# Reading a Nanobody Interface: HicB Antitoxin Study Questions

The target is a bacterial type II toxin-antitoxin system HicB family antitoxin, possibly one domain of a longer protein. HicB proteins neutralize the toxin HicA. The binder is a nanobody, and each chain is numbered sequentially from its first residue.

Target sequence: MEYKFTVIFEKGEKYYIGYCVEIPEANGQGKTIEECRKSLSEAIKLVIEDRKNDIIANLPKDAVKEEITVE
Starting nanobody sequence: QVQLVESGGGLVQAGGSLRLSCAASGSINYDSPAGWYRQAPGKERELVAAIFRSGIIFYADSVKGRFTISRDNAKNTVYLQMNSLKPEDTAVYYCNFRDADESDDEVTFNFYWGKGTPVTVSS

This is the structural model for those sequences.
């Protein structure tokens, strides 16, 4: 795992509910904890990508944008 | 509709204390997860403290031992007691509530942010 997030799973009335402590906008659900974990992991990925796109869309005119790959 | 009212911020000298309050109104489960996040100029918003339905609490490493999150079950209110304040704690503090509405077919997630309350810690 390249980056770690703190997650909480709580049993709701019908579903397990997943929360990301660091990213309140990322939430997951599932009938089992494993389904919920997968759902939450995808939600975290989506929020991170959306935040990256928002930063790119609002870059100053004189900013230089480059991408690098880190493994 | 949910409205969040934050209070308790302001100017304080280093070593001092402040207590932030955030009251939620409207249709929200009073045991919903809640937390405090902060943003200093030129920085990303970061976790300060969060409290979950089970009672489990998280703190950022930078505030452990100095800040205490708590809630009042009767008032849908979350608090942040900030002791031993440092200039590095200067930021706008935002409260957050999260809600999960379950139906037969799906879960609907809502999250709510306060407008923010400025805290300035001077030396």
């Amino acid at each position: 795992m390249e980056y770690k997030f703190t997650v909480i799973f709580e049993k709701g009335e019908k579903y397990y509910i997943g929360y990301c402590v660091e990213i309140p906008e990322a939430n997951g659900q599932g009938k089992t904890i494993e389904e919920c974990r997968k759902s939450l992991s995808e939600a975290i990925k989506l929020v991170i990508e959306d935040r990256k796109n928002d930063i790119i869309a609002n870059l100053p005119k004189d900013a230089v944008k480059e991408e690098i790959t880190v493994e | 509709q949910v409205q969040l009212v934050e209070s308790g911020g302001g100017l304080v000298q280093a070593g001092g204390s402040l207590r932030l309050s955030c009251a939620a109104s409207g249709s929200i489960n009073y045991d919903s997860p809640a937390g405090w996040y902060r943003q200093a100029p030129g920085k990303e918003r970061e976790l300060v403290a969060a409290i979950f339905r089970s009672g489990i609490i998280f703190y950022a490493d930078s505030v452990k031992g100095r800040f205490t999150i708590s809630r009042d079950n009767a008032k849908n209110t979350v608090y942040l007691q900030m002791n031993s304040l440092k200039p590095e704690d200067t930021a706008v503090y935002y409260c957050n509530f999260r809600d999960a509405d379950e139906s037969d077919d799906e879960v609907t997630f809502n999250f709510y942010w306060g407008k923010g309350t400025p805290v300035t810690v001077s030396s």

The site on the target mixes two kinds of surface. One is greasy, built from Ile8, Ile17, Tyr19, Val21 and Pro24. The other is polar and charged: the stretch from Glu10 to Lys14, plus Glu25, with Arg51 nearby. In the starting model, the nanobody's CDR2 covers Ile8, Glu10 and Val21, while its long CDR3 runs along Gly12 to Ile17 and reaches Pro24 and Asn27 to Gln29. Framework residues add to this: the binder's Arg45 forms a salt bridge with target Glu25, and its Leu47 packs against target Val21.

Both the complex structures and the verdicts on binding come from computation; nothing here was measured. Each candidate is compared with the parent sequence, meaning the best design so far.

## 1. Arg53 to Tyr with Arg98 to Phe

What happens when Arg53 in CDR2 becomes Tyr and Arg98 in CDR3 becomes Phe?

Prediction: the pair is predicted to destabilize the complex by a large margin, so the parent sequence stays. In the parent, the Arg53 side chain hydrogen-bonds to the backbone of target Lys11, and its own backbone bonds to target Glu10. Arg98 packs on target Tyr19 and Pro24 and hydrogen-bonds to the backbone of target Cys20 and Val21. The model places neither new side chain reliably. Losing two positive, hydrogen-bonding groups may matter, but the pair cannot show which edit does the harm.

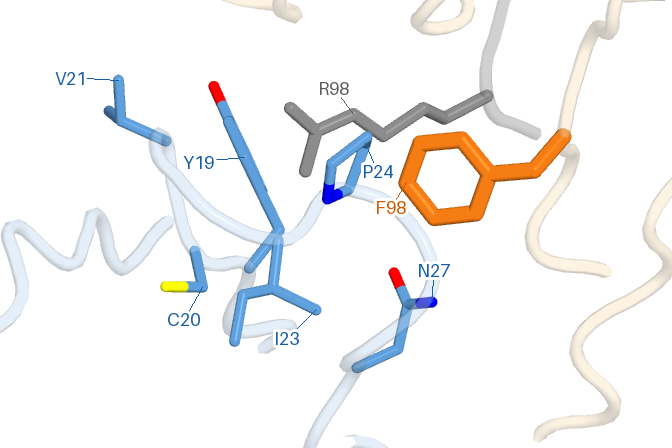
Close-up of binder Arg98 to Phe, with the old side chain gray, the new one orange, and target residues including Tyr19, Cys20, Val21 and Pro24 in blue. Throughout, dashed lines are the polar contacts of just the one model drawn; a bond that most other predictions lack is treated as absent in the text.

## 2. Arg53 to Tyr

What does the CDR2 edit Arg53 to Tyr do by itself?

Prediction: predicted affinity holds level, and the parent sequence is kept. Tyr53 gives up the bond to the backbone of target Lys11 but packs on target Glu10 and hydrogen-bonds to it. The neighboring Ser54 loses its backbone bond to Glu10. Tyr is polar as well as aromatic, which probably lets it replace part of what Arg did. This edit alone therefore does not account for the large loss in the previous candidate.

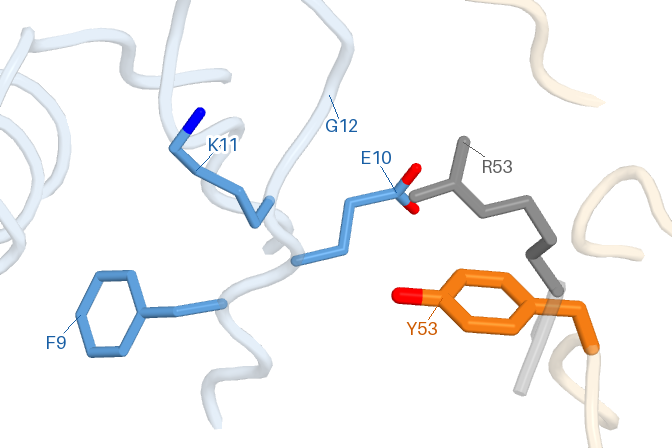
Close-up of binder Arg53 to Tyr beside target Glu10 and Lys11.

## 3. Phe58 to Leu with Phe109 to Val

How does the complex respond when two Phe residues are trimmed, Phe58 in CDR2 to Leu and Phe109 in CDR3 to Val?

Prediction: no real change in predicted affinity, so the parent sequence stands. Leu58 still packs on target Ile8 and Val21 but leaves Thr6. Val109 keeps only target Asn27, where Phe109 also covered Ile17, Gly28 and Gln29. Elsewhere, Arg98 loses its bond to the backbone of target Val21, and Ala100 loses Ile17. The contacts alone would suggest a loss, so they do not explain the level result; one edit may be offsetting the other.

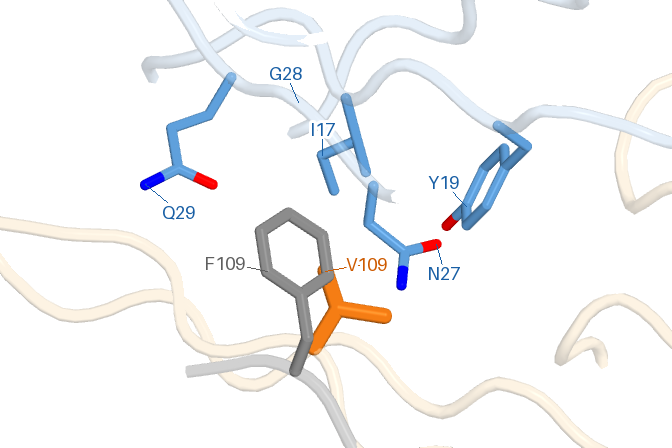
Close-up of binder Phe109 to Val near target Ile17, Asn27, Gly28 and Gln29.

## 4. Pro33 to Met with Ser103 to Arg

What if Pro33 in CDR1 becomes Met while Ser103 in CDR3 becomes Arg?

Prediction: this candidate is predicted to bind more weakly, and the parent sequence is retained. Pro33 packs on target Tyr19, whereas Ser103 makes only slight contact with target Lys14 and Tyr15. Neither replacement settles into a dependable position in the model. Arg103 would bring positive charge close to the positive Lys14, a plausible source of trouble, though the two edits are not separated here.

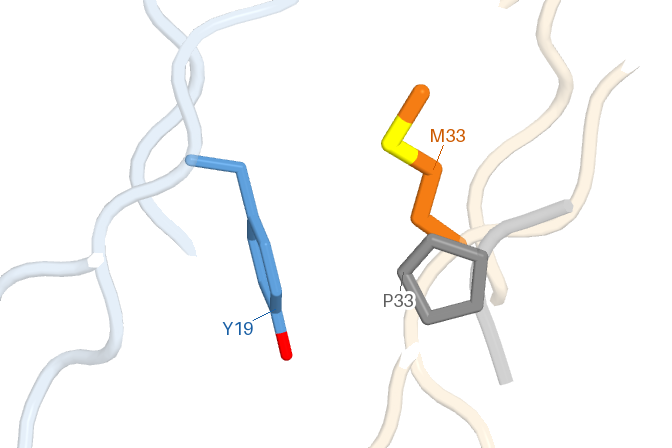
Close-up of binder Pro33 to Met beside target Tyr19.

## 5. Phe58 to Val

Phe58 in CDR2 now becomes Val, with nothing else altered. Which way does binding move?

Prediction: predicted affinity rises, and Val58 is carried forward into the parent sequence. Phe58 packs on target Thr6, Ile8 and Val21; Val58 keeps Thr6 and Val21 but drops Ile8. A shorter contact list does not itself explain a gain. A smaller greasy side chain may simply be less crowded here, which is an inference.

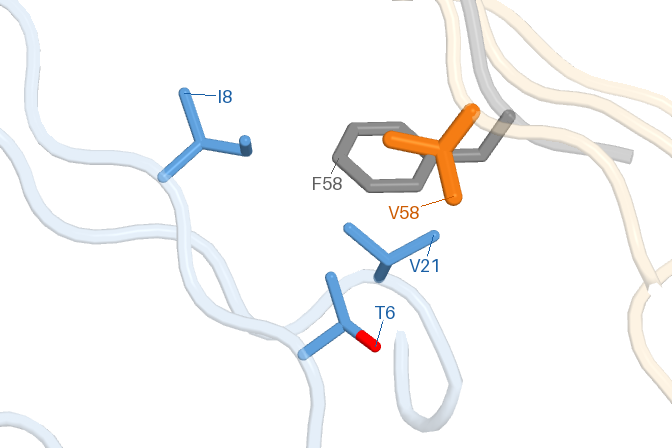
Close-up of binder Phe58 to Val near target Thr6, Ile8 and Val21.

## 6. Ser103 to Thr

Does adding one methyl group at CDR3 position 103, Ser to Thr, make a difference?

Prediction: none to speak of; predicted affinity stays where it was, and so does the parent sequence. Both Ser103 and Thr103 only graze target Lys14 and Tyr15. The two side chains are small, polar and uncharged, so a similar result is unsurprising.

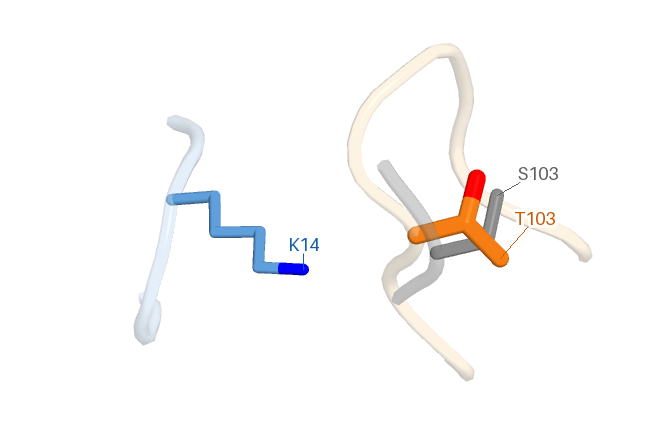
Close-up of binder Ser103 to Thr beside target Lys14.

## 7. Glu106 to Gly

What becomes of the complex when Glu106 in CDR3 loses its whole side chain and turns into Gly?

Prediction: the complex is predicted to be about as stable as before, and the parent sequence is unchanged. Position 106 uses its backbone to hydrogen-bond with target Tyr15, and Gly106 still does so. The backbone bond from neighboring Asp105 to Tyr15 disappears. Since the contact at 106 never involved the side chain, removing that side chain plausibly costs little.

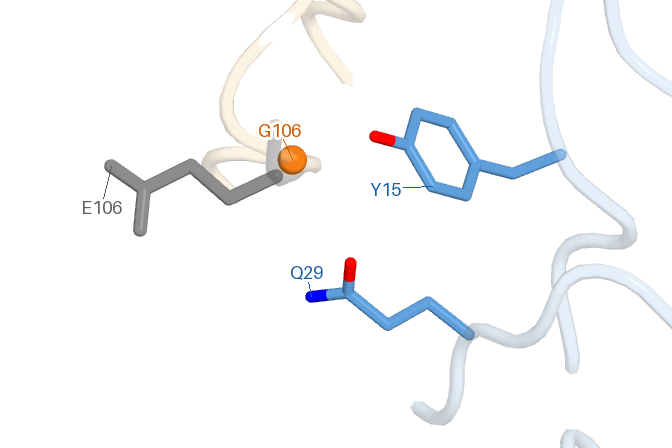
Close-up of binder Glu106 to Gly beside target Tyr15 and Gln29.

## 8. Glu106 to Ser

Would a small polar residue at the same CDR3 position, Glu106 to Ser, behave differently?

Prediction: it is expected to bind about as tightly as the parent sequence, which remains in place. Ser106 preserves the backbone hydrogen bond to target Tyr15. Like the Gly edit, this suggests that the negative charge of Glu106 contributes little to binding.

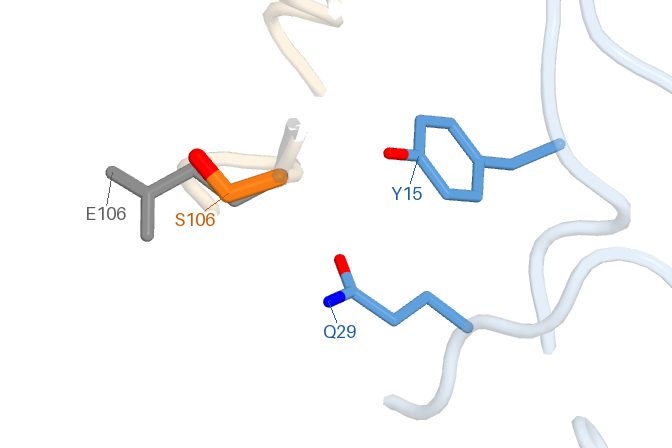
Close-up of binder Glu106 to Ser beside target Tyr15 and Gln29.

## 9. Glu102 to Asn

How well does Asn stand in for Glu102 in CDR3?

Prediction: poorly, since predicted affinity falls and the parent sequence stays. Glu102 packs on target Gly12, Glu13 and Tyr15, and its side chain hydrogen-bonds to the backbone of Glu13, Lys14 and Tyr15. Asn102 only brushes this stretch. Ala100 also loses target Ile17, and the backbone bonds from Asp104 and Glu106 to Tyr15 vanish. Asn is shorter and uncharged, which likely leaves it unable to hold the loop as Glu does.

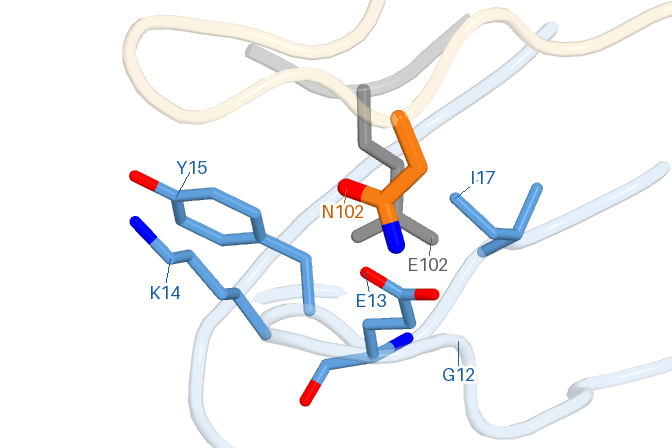
Close-up of binder Glu102 to Asn along target Gly12, Glu13, Lys14 and Tyr15.

## 10. Arg98 to Pro

What follows from editing Arg98 in CDR3 to the compact, rigid Pro?

Prediction: the edit is predicted to destabilize the complex, so the parent sequence is kept. Pro98 still packs on target Tyr19 but loses Pro24 and the side-chain bonds to the backbone of Cys20 and Val21. New packing appears elsewhere, from Phe111 to target Pro24 and from Trp113 to target Glu25, without rescuing the prediction. A Pro side chain cannot hydrogen-bond, a likely part of the cost.

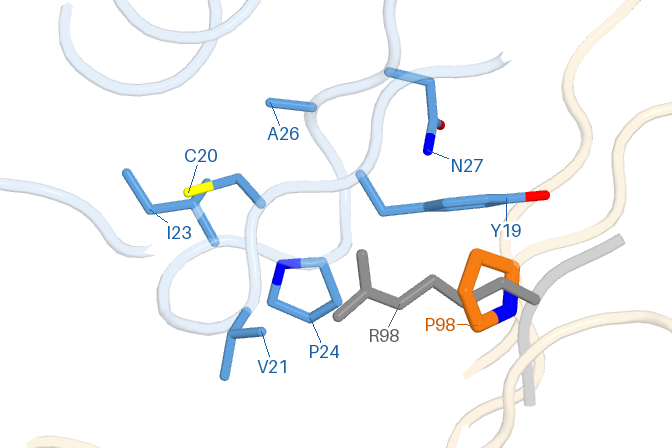
Close-up of binder Arg98 to Pro near target Tyr19, Cys20, Val21 and Pro24.

## 11. Ser54 to Tyr

Can CDR2 position 54 take a bulky aromatic, Ser to Tyr?

Prediction: yes, with no meaningful shift in predicted affinity; the parent sequence stays. Ser54 hydrogen-bonds to target Glu10 through both backbone and side chain, while Tyr54 has no steady contact with the target. Arg53 also gives up its bonds to Glu10 and the Lys11 backbone, and Ile56 loses target Ile8. In exchange, Arg53 forms a salt bridge with Glu10, and that pairing of opposite charges may make up for the losses.

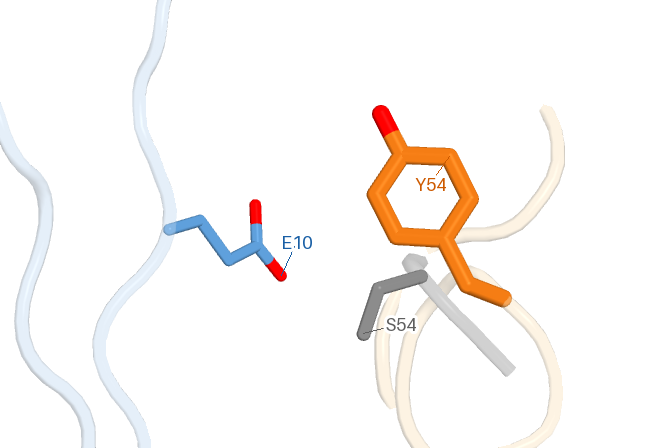
Close-up of binder Ser54 to Tyr beside target Glu10.

## 12. Pro33 to Arg

What does a long, charged side chain do at CDR1 position 33, in the edit Pro to Arg?

Prediction: it is predicted to bind more weakly, and the parent sequence holds. Pro33 packs on target Tyr19; the model finds no reliable placement for Arg33. A large charged group is probably a poor replacement for a compact greasy one against this aromatic ring.

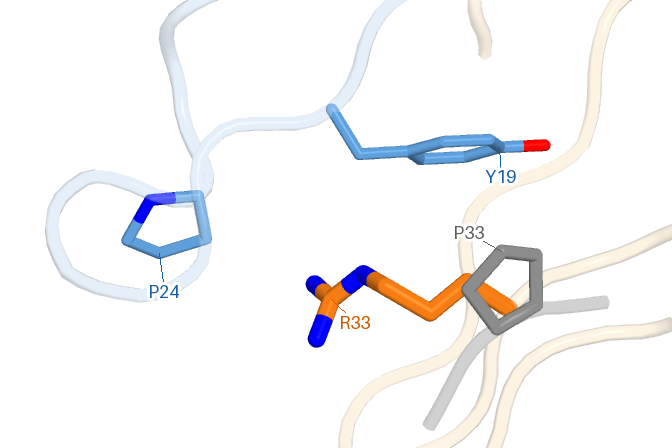
Close-up of binder Pro33 to Arg near target Tyr19 and Pro24.

## 13. Glu102 to His

If Asn is tried at CDR3 position 102, what about a ring, Glu102 to His?

Prediction: predicted affinity falls again, leaving the parent sequence as it was. Glu102 packs on target Gly12, Glu13 and Tyr15 and bonds to the backbone from Glu13 to Tyr15, but His102 is not placed with any certainty. Like Asn, His lacks the negative charge of Glu, and that shared difference may be what hurts.

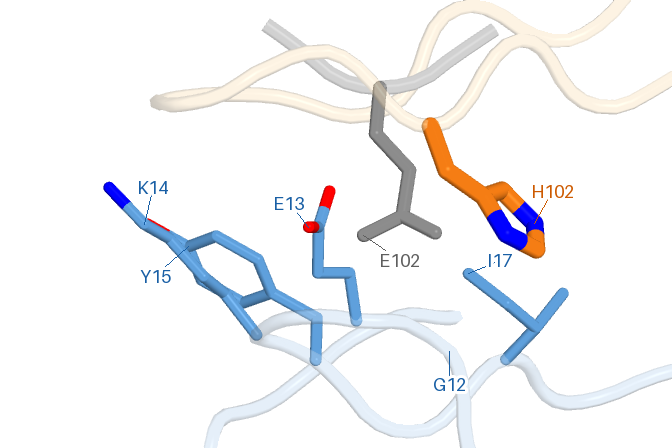
Close-up of binder Glu102 to His along target Gly12, Glu13, Lys14 and Tyr15.

## 14. Phe52 to Tyr with Val107 to Leu

What is the effect of two conservative edits together, Phe52 to Tyr in CDR2 and Val107 to Leu in CDR3?

Prediction: the complex is predicted to be less stable, and the parent sequence survives. Phe52 packs on target Ile8, Tyr19 and Val21. Val107 packs on target Tyr15, Ile17 and Gln29 and makes a backbone bond to Gln29. The model is unsure where either new side chain goes, so the contacts cannot say which edit is responsible.

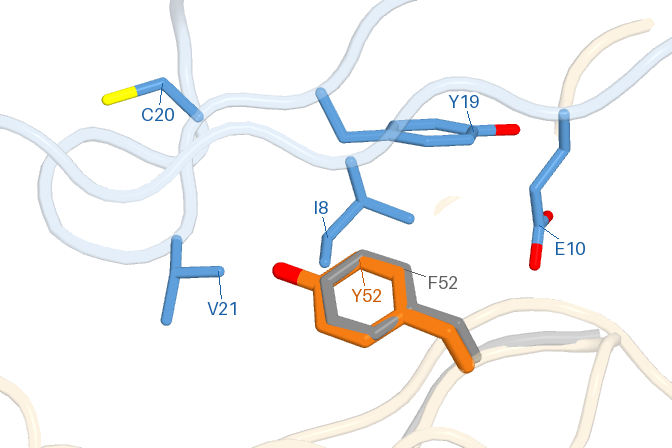
Close-up of binder Phe52 to Tyr near target Ile8, Tyr19 and Val21.

## 15. Phe111 to Tyr

Does a hydroxyl added at CDR3 position 111, Phe to Tyr, change anything?

Prediction: predicted affinity barely moves, and the parent sequence remains. Phe111 and Tyr111 both pack on target Glu25, though the framework residue Trp113 loses a hydrogen bond to that same Glu25. The two side chains are close in size and both aromatic, which fits the neutral result.

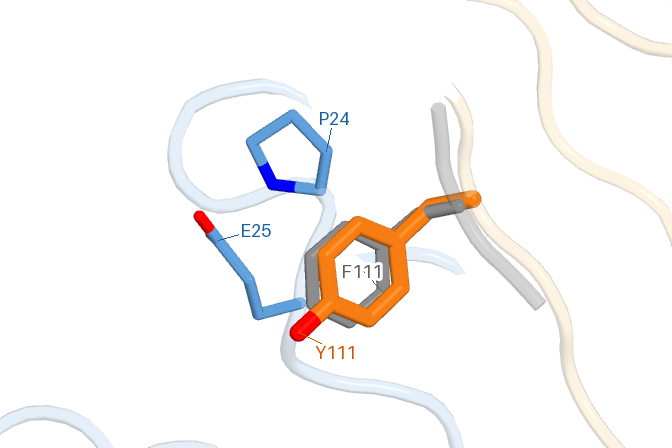
Close-up of binder Phe111 to Tyr beside target Pro24 and Glu25.

## 16. Glu106 to Gly with Phe111 to Leu

What if Gly106 returns, this time alongside Phe111 to Leu, both in CDR3?

Prediction: this candidate is predicted to bind more tightly, and both edits join the parent sequence. Gly106 keeps the backbone bond to target Tyr15. Leu111 packs on target Pro24 as well as Glu25, where Phe111 met only Glu25. Glu102 gains packing on target Lys14, and Ser103 gains a backbone bond to Tyr15. Against that, Asn96 loses Pro24, Asp105 its bond to Tyr15, and Trp113 its bond to Glu25. Gly106 alone was neutral, so the gain seems to need Leu111, by itself or in partnership.

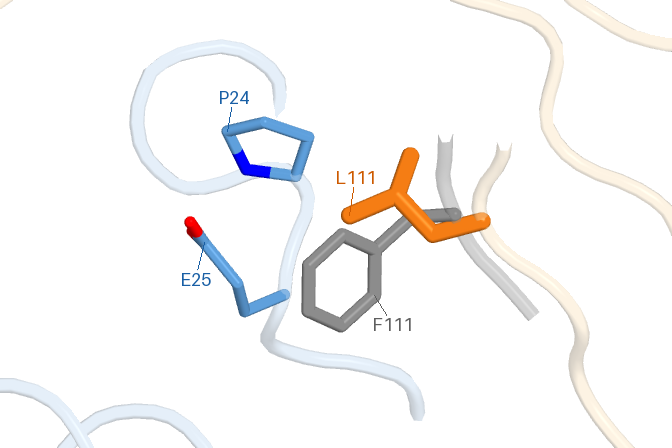
Close-up of binder Phe111 to Leu beside target Pro24 and Glu25.

## 17. Ser54 to Thr

How does CDR2 position 54 take the modest edit Ser to Thr?

Prediction: with predicted affinity unchanged, and the parent sequence too. Thr54 hardly meets target Glu10, whereas Ser54 hydrogen-bonds to it through backbone and side chain. Arg53 again forms a salt bridge with Glu10, which may offset the loss, as with Tyr54.

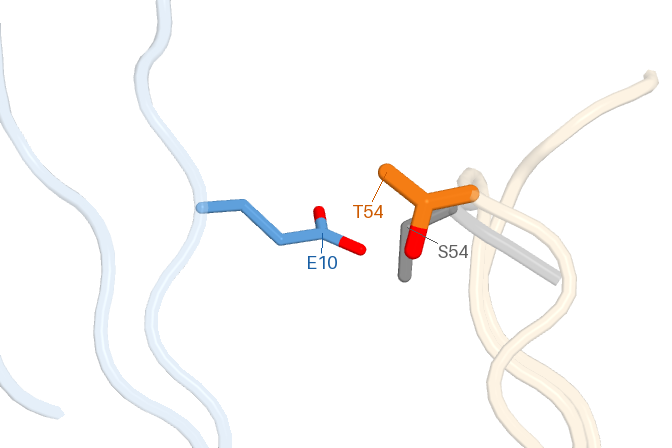
Close-up of binder Ser54 to Thr beside target Glu10.

## 18. Phe109 to Tyr with Leu111 to Arg

What do two more polar side chains do in CDR3, with Phe109 to Tyr and Leu111 to Arg?

Prediction: predicted affinity falls sharply, and the parent sequence is kept. Phe109 packs on target Ile17, Asn27, Gly28 and Gln29; Tyr109 retains only Asn27, adding a side-chain bond to the backbone of Gly28. Arg111 still packs on target Glu25 but loses Pro24. Trading greasy surface for polar groups is a likely cost, but the edits are not separated.

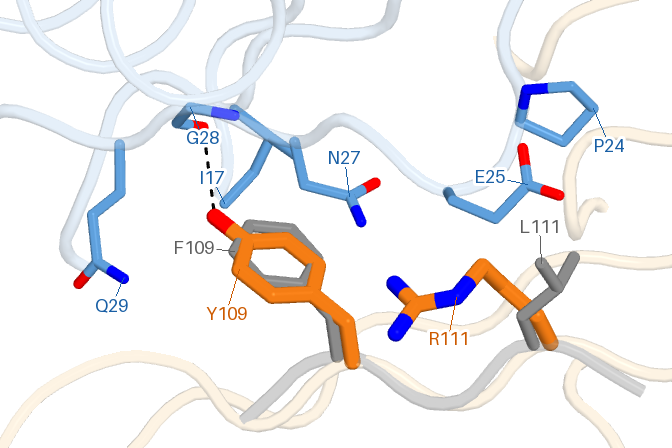
Close-up of binder Phe109 to Tyr and Leu111 to Arg near target Ile17, Pro24, Glu25, Asn27 and Gly28.

## 19. Arg98 to Trp

And if Arg98 in CDR3 becomes the large aromatic Trp?

Prediction: the edit is predicted to stabilize the complex, and Trp98 enters the parent sequence. Arg98 packs on target Tyr19 and Pro24 and bonds to the backbone of Cys20 and Val21. Trp98 keeps both packing contacts and swaps those bonds for one to the backbone of Pro24. Trp offers a broad aromatic surface and can still hydrogen-bond, a combination that neither Pro nor Phe provides.

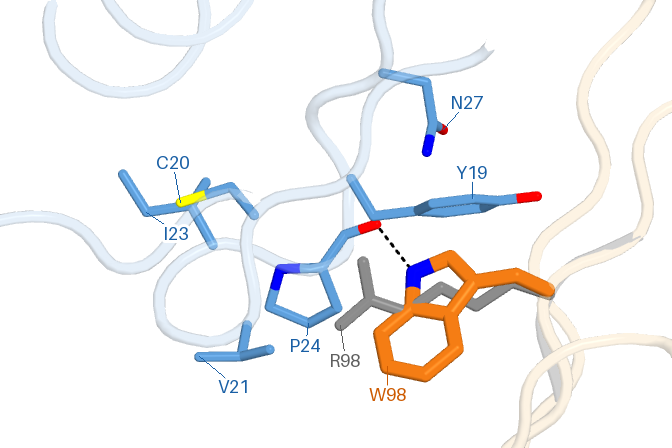
Close-up of binder Arg98 to Trp near target Tyr19, Cys20, Val21 and Pro24.

## The final design and what the target wants

The last parent sequence is the overall best. It carries Val58, Trp98, Gly106 and Leu111, and is predicted to bind far more tightly than the starting design, with moderate confidence in the modelled interface.

Final nanobody sequence: QVQLVESGGGLVQAGGSLRLSCAASGSINYDSPAGWYRQAPGKERELVAAIFRSGIIVYADSVKGRFTISRDNAKNTVYLQMNSLKPEDTAVYYCNFWDADESDDGVTFNLYWGKGTPVTVSS

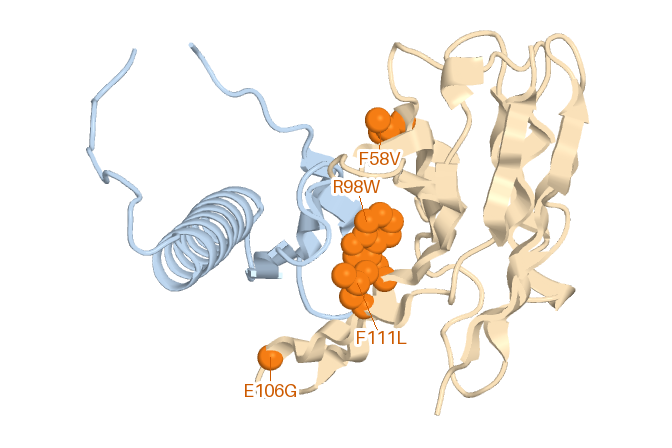
The whole final complex, with the target pale blue, the nanobody pale orange, and the side chains that differ from the start shown as orange spheres.

The predictions favor a binder that meets this target's two surfaces with two kinds of chemistry. Against the loop from Gly12 to Tyr15, they favor Glu at binder position 102: both Asn and His are predicted to weaken binding. Position 106 works through its backbone, so Glu, Ser and Gly all serve.

Against target Tyr19 and Pro24, position 98 favors a side chain that can both pack and hydrogen-bond. Trp does best, Arg is workable, and Pro is worse; Phe fared badly, but only alongside another edit. Position 33 favors the compact Pro over Arg, and Met also failed, though paired with Arg103. At position 111, Leu appears in the improved pair, Phe and Tyr are equivalent, and Arg appears in a pair with a large predicted loss.

Position 58, facing target Thr6 and Val21, favors the small, greasy Val over Phe. Position 109 is less settled: Val was tolerated beside Leu58, while Tyr came with the damaging Arg111. Positions 53 and 54, near target Glu10, tolerate change. Position 103 accepts Ser or Thr, with Arg suspect beside target Lys14.

What the predictions advise against is losing the acid at 102, putting charge at 33, and, more tentatively, putting charge at 111. Phe52 and Val107 were edited only together, so their separate roles stay open. Arg45, Leu47, Asp104 and Trp113 make modelled contacts but were never varied, so their importance is untested.